Student: The target is the OCIA domain of human OCIA domain-containing protein 1: MNGRADFREPNAEVPRPIPHIGPDYIPTEEERRVFAECNDESFWFRSVPLAATSMLITQGLISKGILSSHPKYGSIPKLILACIMGYFAGKLSYVKTCQEKFKKLENSPLGE

The starting minibinder is: HHNEKKGKTLQALYLRQIYDEMMFTRGEVIRFRDANAASPDAEDGAEIVGDLRRAIGTLSGFIQETHDEIEAILAEIAALN

Backbone model:
């Protein structure tokens, strides 16, 4: 192993540390429920379907010989990575929906 | 107003949660890449290292996009003060 063939990533991929978002923020029970609802909906409606779809596509590509399988672990490394990428793509795809919910909470005078 | 500031804070908190998960996962993928690059079976591990490197790149892109959104929201909150 040597370092000549590969350049080192910068010390931090993290640009600037994200500061705490507000020292005086106190969420209400309603806000906590919406937050948890968003997490559950994101997981079941987007992350699980996209992770499953990504894994099926990856397995199909491996089965057709378009992607190689690994000698020791077969499809498993590629499937795990596909699962991870689908999971996060799913969470990110639901962000707009959850932000709309937070906006409605912001403008919810009487809950109508 | 106060409700607008609260709504933007919740938006930023939601994104921060996702950001933290991605940062943790990227760190774990980097550790797996480094462990496989140090393997004496370099030819057997070369494809795994390539896959992990590509995954790190994709996660880094997701992280940067999410960081930029959080920064924009924090700037909006600051403008409300």
């Amino acid at each position: 192993m040597n370092g000549r063939a590969d350049f080192r990533e910068p010390n931090a991929e993290v640009p600037r540390p994200i500061p705490h978002i507000g020292p005086d923020y106190i969420p209400t029970e309603e806000e906590r429920r919406v937050f948890a609802e968003c997490n559950d909906e994101s997981f079941w409606f987007r992350s699980v379907p996209l992770a499953a779809t990504s894994m099926l596509i990856t397995q199909g590509l491996i089965s057709k010989g378009i992607l190689s399988s690994h000698p020791k672990y077969g499809s498993i490394p590629k499937l795990i990575l596909a699962c991870i990428m689908g999971y996060f793509a799913g969470k990110l795809s639901y962000v707009k929906t959850c932000q709309e919910k937070f906006k409605k909470l912001e403008n919810s005078p009487l809950g109508e | 107003h106060h409700n607008e500031k609260k709504g933007k804070t919740l938006q930023a908190l939601y994104l921060r949660q996702i950001y933290d998960e991605m940062m943790f996962t990227r760190g774990e993928v980097i550790r797996f890449r480094d462990a496989n690059a140090a393997s004496p079976d370099a030819e057997d591990g070369a494809e795994i290292v390539g896959d992990l490197r590509r995954a790190i790149g994709t996660l880094s892109g997701f992280i940067q996009e999410t960081h930029d959104e959080i920064e924009a929201i924090l700037a909006e909150i600051a403008a409300l003060n």

All structures and binding outcomes here are computed, not measured.

What would you anticipate from Asn3Arg, Gln11Phe and Arg53Ser together in the binder?

Tutor: A predicted decline, so the start remains our reference. Arg3 keeps target Glu106 and adds Pro109, Phe11 adds target Val95 to Gln99 and Phe102, and Ser53 gains a hydrogen bond to the target's Ala12 backbone. The binder also shifts position, and no single mutation can be blamed.

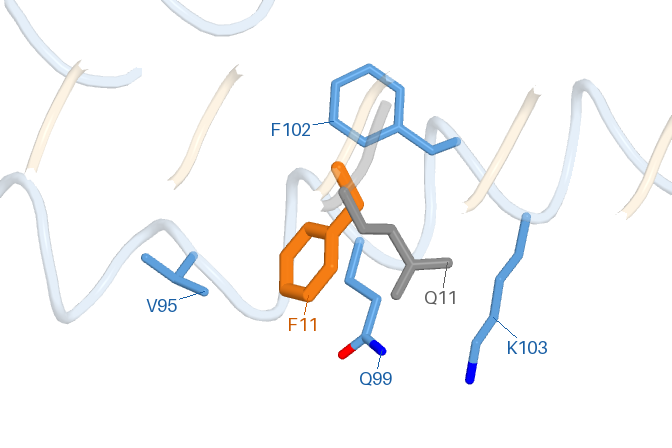
Gln11Phe near target Val95, Gln99 and Phe102, with the old side chain gray, the new one orange and target residues blue. Here and below, any dashes link polar atoms that lie close in one sampled model; some don't hold up in repeat predictions, and the text doesn't count them.

Student: I only have budget for mutants that improve binding. Does Asn3Leu qualify?

Tutor: It doesn't; predicted binding goes down. Asn3 rests against target Glu106, whereas leucine lies along Asn107, Ser108 and Pro109. This largely polar stretch may be a poor match for a hydrophobic side chain.

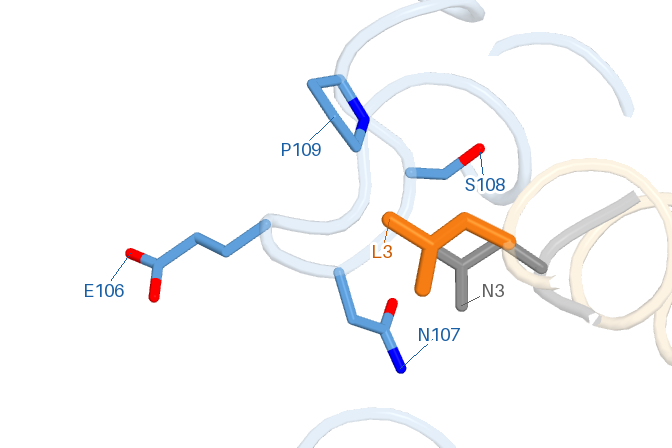
Asn3Leu beside target Glu106, Asn107, Ser108 and Pro109.

Student: Does Leu59Trp with Ser60Arg improve or worsen binding?

Tutor: It worsens predicted binding. Trp59 adds target Ile84 to Met85 and Phe88, and Arg60, unlike serine, forms salt bridges with target Glu9 and Glu13. However, binder Phe62 loses target Phe88, so the bulky tryptophan may crowd its neighbor.

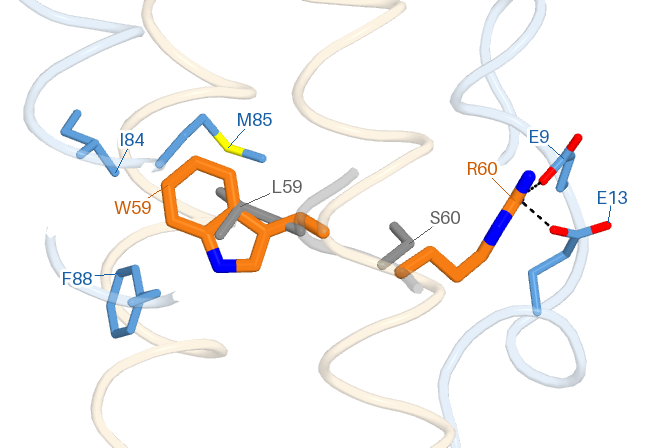
Leu59Trp and Ser60Arg with target Glu9, Glu13, Ile84, Met85 and Phe88.

Student: What would you expect from Leu13Met with Ala55Ser?

Tutor: Essentially no predicted change. Met13 keeps leucine's contacts with target Ile21, Tyr25 and Phe35 and adds Pro27. Ser55, small like alanine, still touches target Leu81.

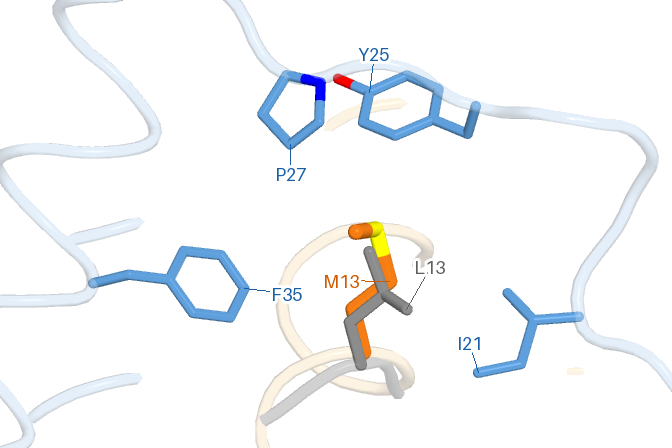
Leu13Met among target Ile21, Tyr25, Pro27 and Phe35.

Student: Does Leu74Met earn a place in my budget?

Tutor: No; computed binding is flat. Both side chains meet target Pro19 and Ile21, and apparently do the same nonpolar job.

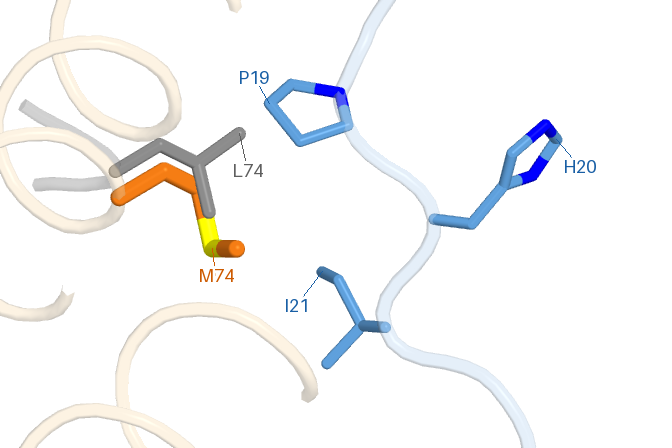
Leu74Met beside target Pro19, His20 and Ile21.

Student: Does Leu10Asn help or hurt?

Tutor: Neither; the prediction looks neutral. Asn10 stays against target Glu31 and Phe102 and trades Tyr25 for Phe35. Its new hydrogen bond to Glu31 may offset the loss of hydrophobic surface.

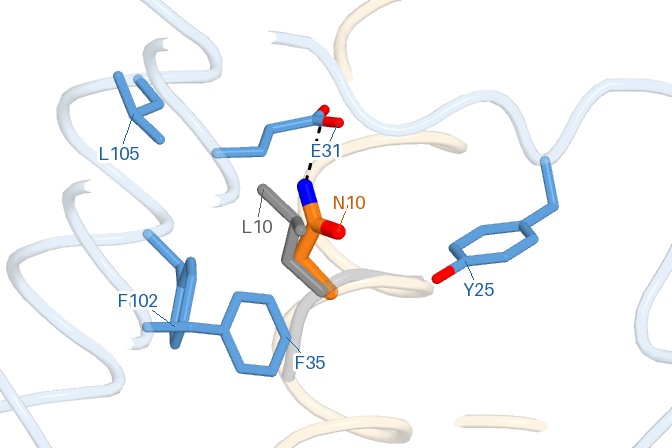
Leu10Asn among target Tyr25, Glu31, Phe35 and Phe102.

Student: What outcome would you anticipate for Thr9Ile?

Tutor: Essentially no change in modelled binding. Isoleucine lies against target Ile21 and Tyr25 just as threonine does, suggesting that the hydroxyl is dispensable.

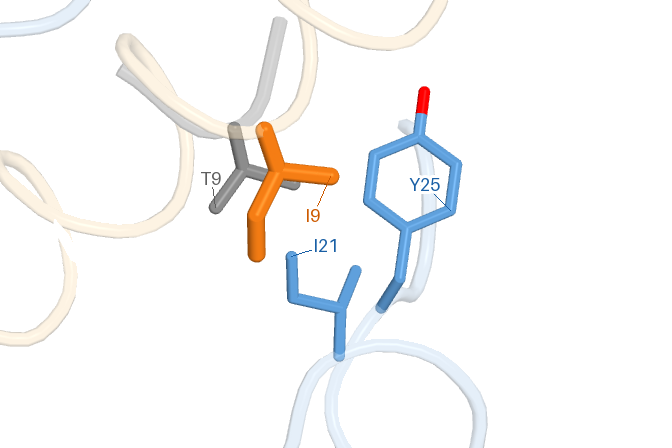
Thr9Ile against target Ile21 and Tyr25.

Student: Is a mutant combining Gln17Thr, Glu47Gln and Ser60Arg worth paying for?

Tutor: No; expected binding stays level. The shorter Thr17 loses the hydrogen bond to target Asn39. Uncharged Gln47 keeps its bond to target Ser68 but gives up the Lys78 salt bridge, while Arg60 gains one with target Glu13. These effects may cancel, or each may be small.

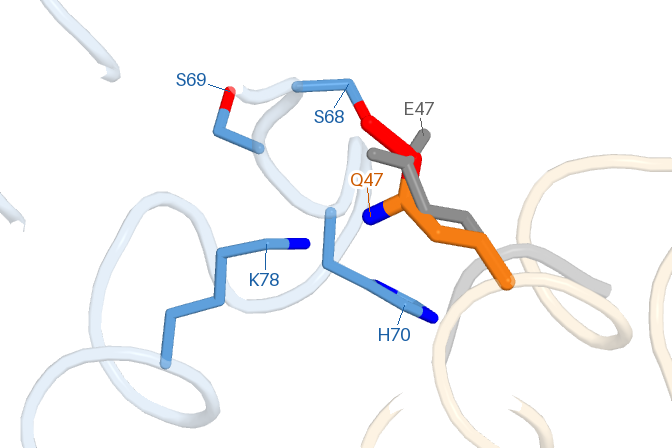
Glu47Gln near target Ser68, His70 and Lys78.

Student: Does Leu10Met with Leu13Met improve or worsen binding?

Tutor: It slightly improves predicted binding, and this mutant becomes the reference. Met10 keeps target Tyr25, Glu31 and Phe102 and picks up Phe35. Met13 lets go of that ring while keeping target Ile21 and Tyr25. Flexible methionines may fit this aromatic patch better, but the credit belongs to the pair.

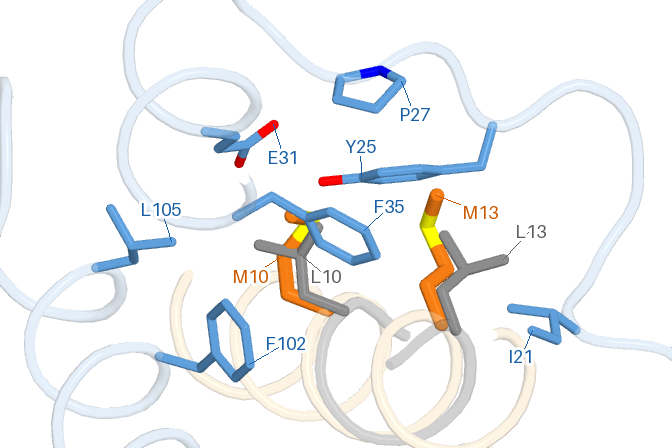
Leu10Met and Leu13Met among target Ile21, Tyr25, Glu31, Phe35 and Phe102.

Student: What would you expect from adding only Gln11Phe?

Tutor: A slight predicted improvement, so it joins the reference. The ring keeps glutamine's contacts with target Gln99 and Phe102 and reaches Val95, probably burying more nonpolar surface. The first mutant's decline may therefore reflect its other mutations or its different background.

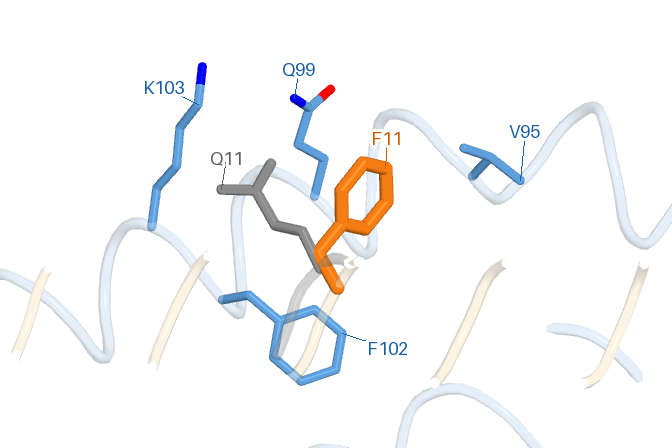
Gln11Phe against target Val95, Gln99 and Phe102.

Student: Does Met10Leu with Phe11Leu qualify for my budget?

Tutor: It doesn't; modelled binding falls. Leu10 loses target Phe35, and Leu11 loses target Val95. Both remain hydrophobic, so reach may matter at one or both positions.

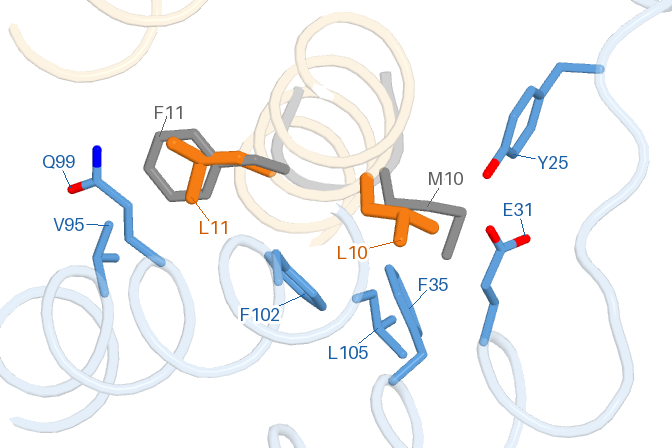
Met10Leu and Phe11Leu near target Tyr25, Phe35, Val95 and Phe102.

Student: Do Lys6Arg, Asn36Phe and Ala55Asp together help or hurt?

Tutor: They improve predicted binding, and all three enter the reference. Where Lys6 simply touches target Tyr25, Arg6 hydrogen-bonds to it and to the Ile26 backbone, and forms a salt bridge with Glu31. Arginine's broad, charged tip suits such a network.

Phe36 meets target Tyr73, where asparagine has no steady partner, and Asp55 rests against target Leu81 and Met85, which alanine only grazes. Binder Asp41 also engages target His70, Lys72 and Tyr73. Any of these could contribute.

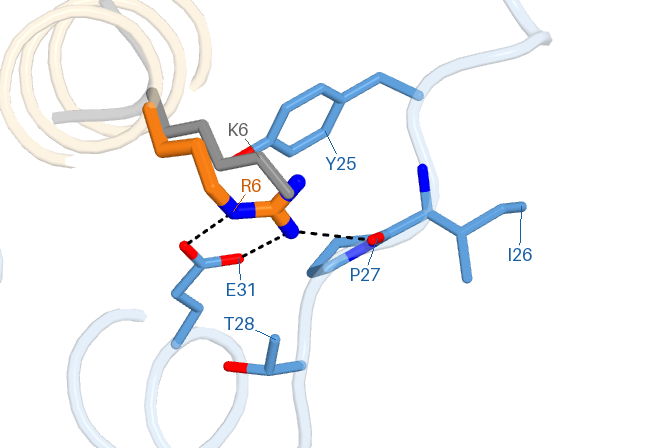
Lys6Arg beside target Tyr25, Ile26 and Glu31.

Student: What would you anticipate from Asn3Lys, Val29Leu and Phe62Glu?

Tutor: Essentially no computed change. Lys3 hydrogen-bonds to the target backbone at Ser108 and Leu110, rather than Glu106 and Ser108. Leu29 exchanges a marginal contact with target Ile84 for packing against Leu81, and Glu62 still touches target Leu92. The contacts don't explain why a charge is tolerated there.

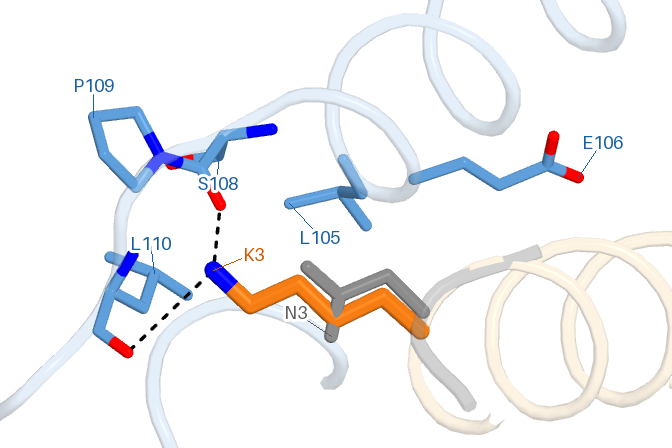
Asn3Lys near target Glu106, Ser108 and Leu110.

Student: Would Asn3Lys with Met10Leu justify the expense?

Tutor: No; predicted binding is flat. Lys3 spreads along target Glu106, Ser108, Pro109 and Gly111, keeping only the backbone bond to Ser108. Leu10 loses target Pro27 and Phe35. Unless lysine compensates, methionine at binder position 10 seems to matter little here.

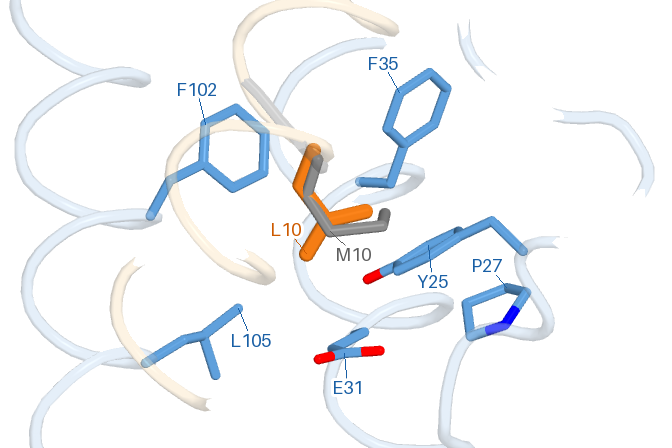
Met10Leu among target Tyr25, Pro27, Glu31, Phe35 and Phe102.

Student: Which design comes out best overall?

Tutor: The one carrying Lys6Arg, Leu10Met, Gln11Phe, Leu13Met, Asn36Phe and Ala55Asp. It is predicted to bind far better than the start, with a confidently modelled interface.

Its sequence is: HHNEKRGKTMFAMYLRQIYDEMMFTRGEVIRFRDAFAASPDAEDGAEIVGDLRRDIGTLSGFIQETHDEIEAILAEIAALN

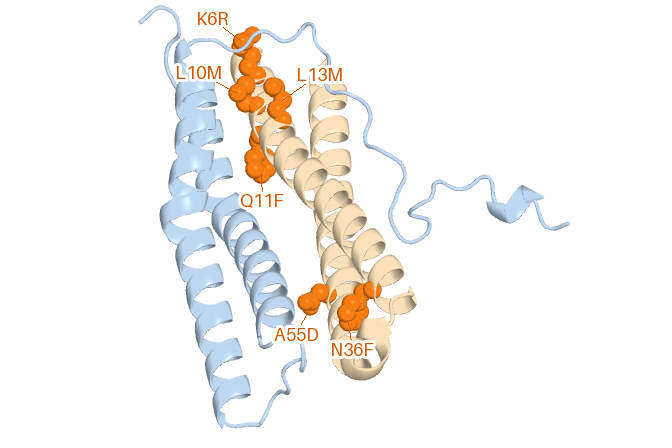
The whole final complex, with the target pale blue, the binder pale orange and side chains that differ from the start as orange spheres.

Student: What does this target want from a binder?

Tutor: The predictions favor generous hydrophobic side chains along the binder's first helix, with Met10, Phe11 and Met13 covering target Tyr25, Phe35, Val95 and Phe102. Only Phe11 shows a gain on its own, and position 10 is fairly tolerant. They also favor hydrogen-bonding Arg6, aromatic Phe36 and Asp55 as a set.

Binder Tyr14 fills out the aromatic patch, Arg16 bonds to the target backbone, and Glu21 pairs with target Lys91, though no mutant tests these three. On the second helix, binder Leu52 and Leu59 cover target Leu81, Met85 and Phe88, while acidic side chains face target Lys78.

The predictions argue against leucine at binder position 3, leucines at both 10 and 11, Trp59 with Arg60, and Arg3 with Phe11 and Ser53. Several of those mutants add contacts, so an extra contact alone is no reason to expect stronger binding.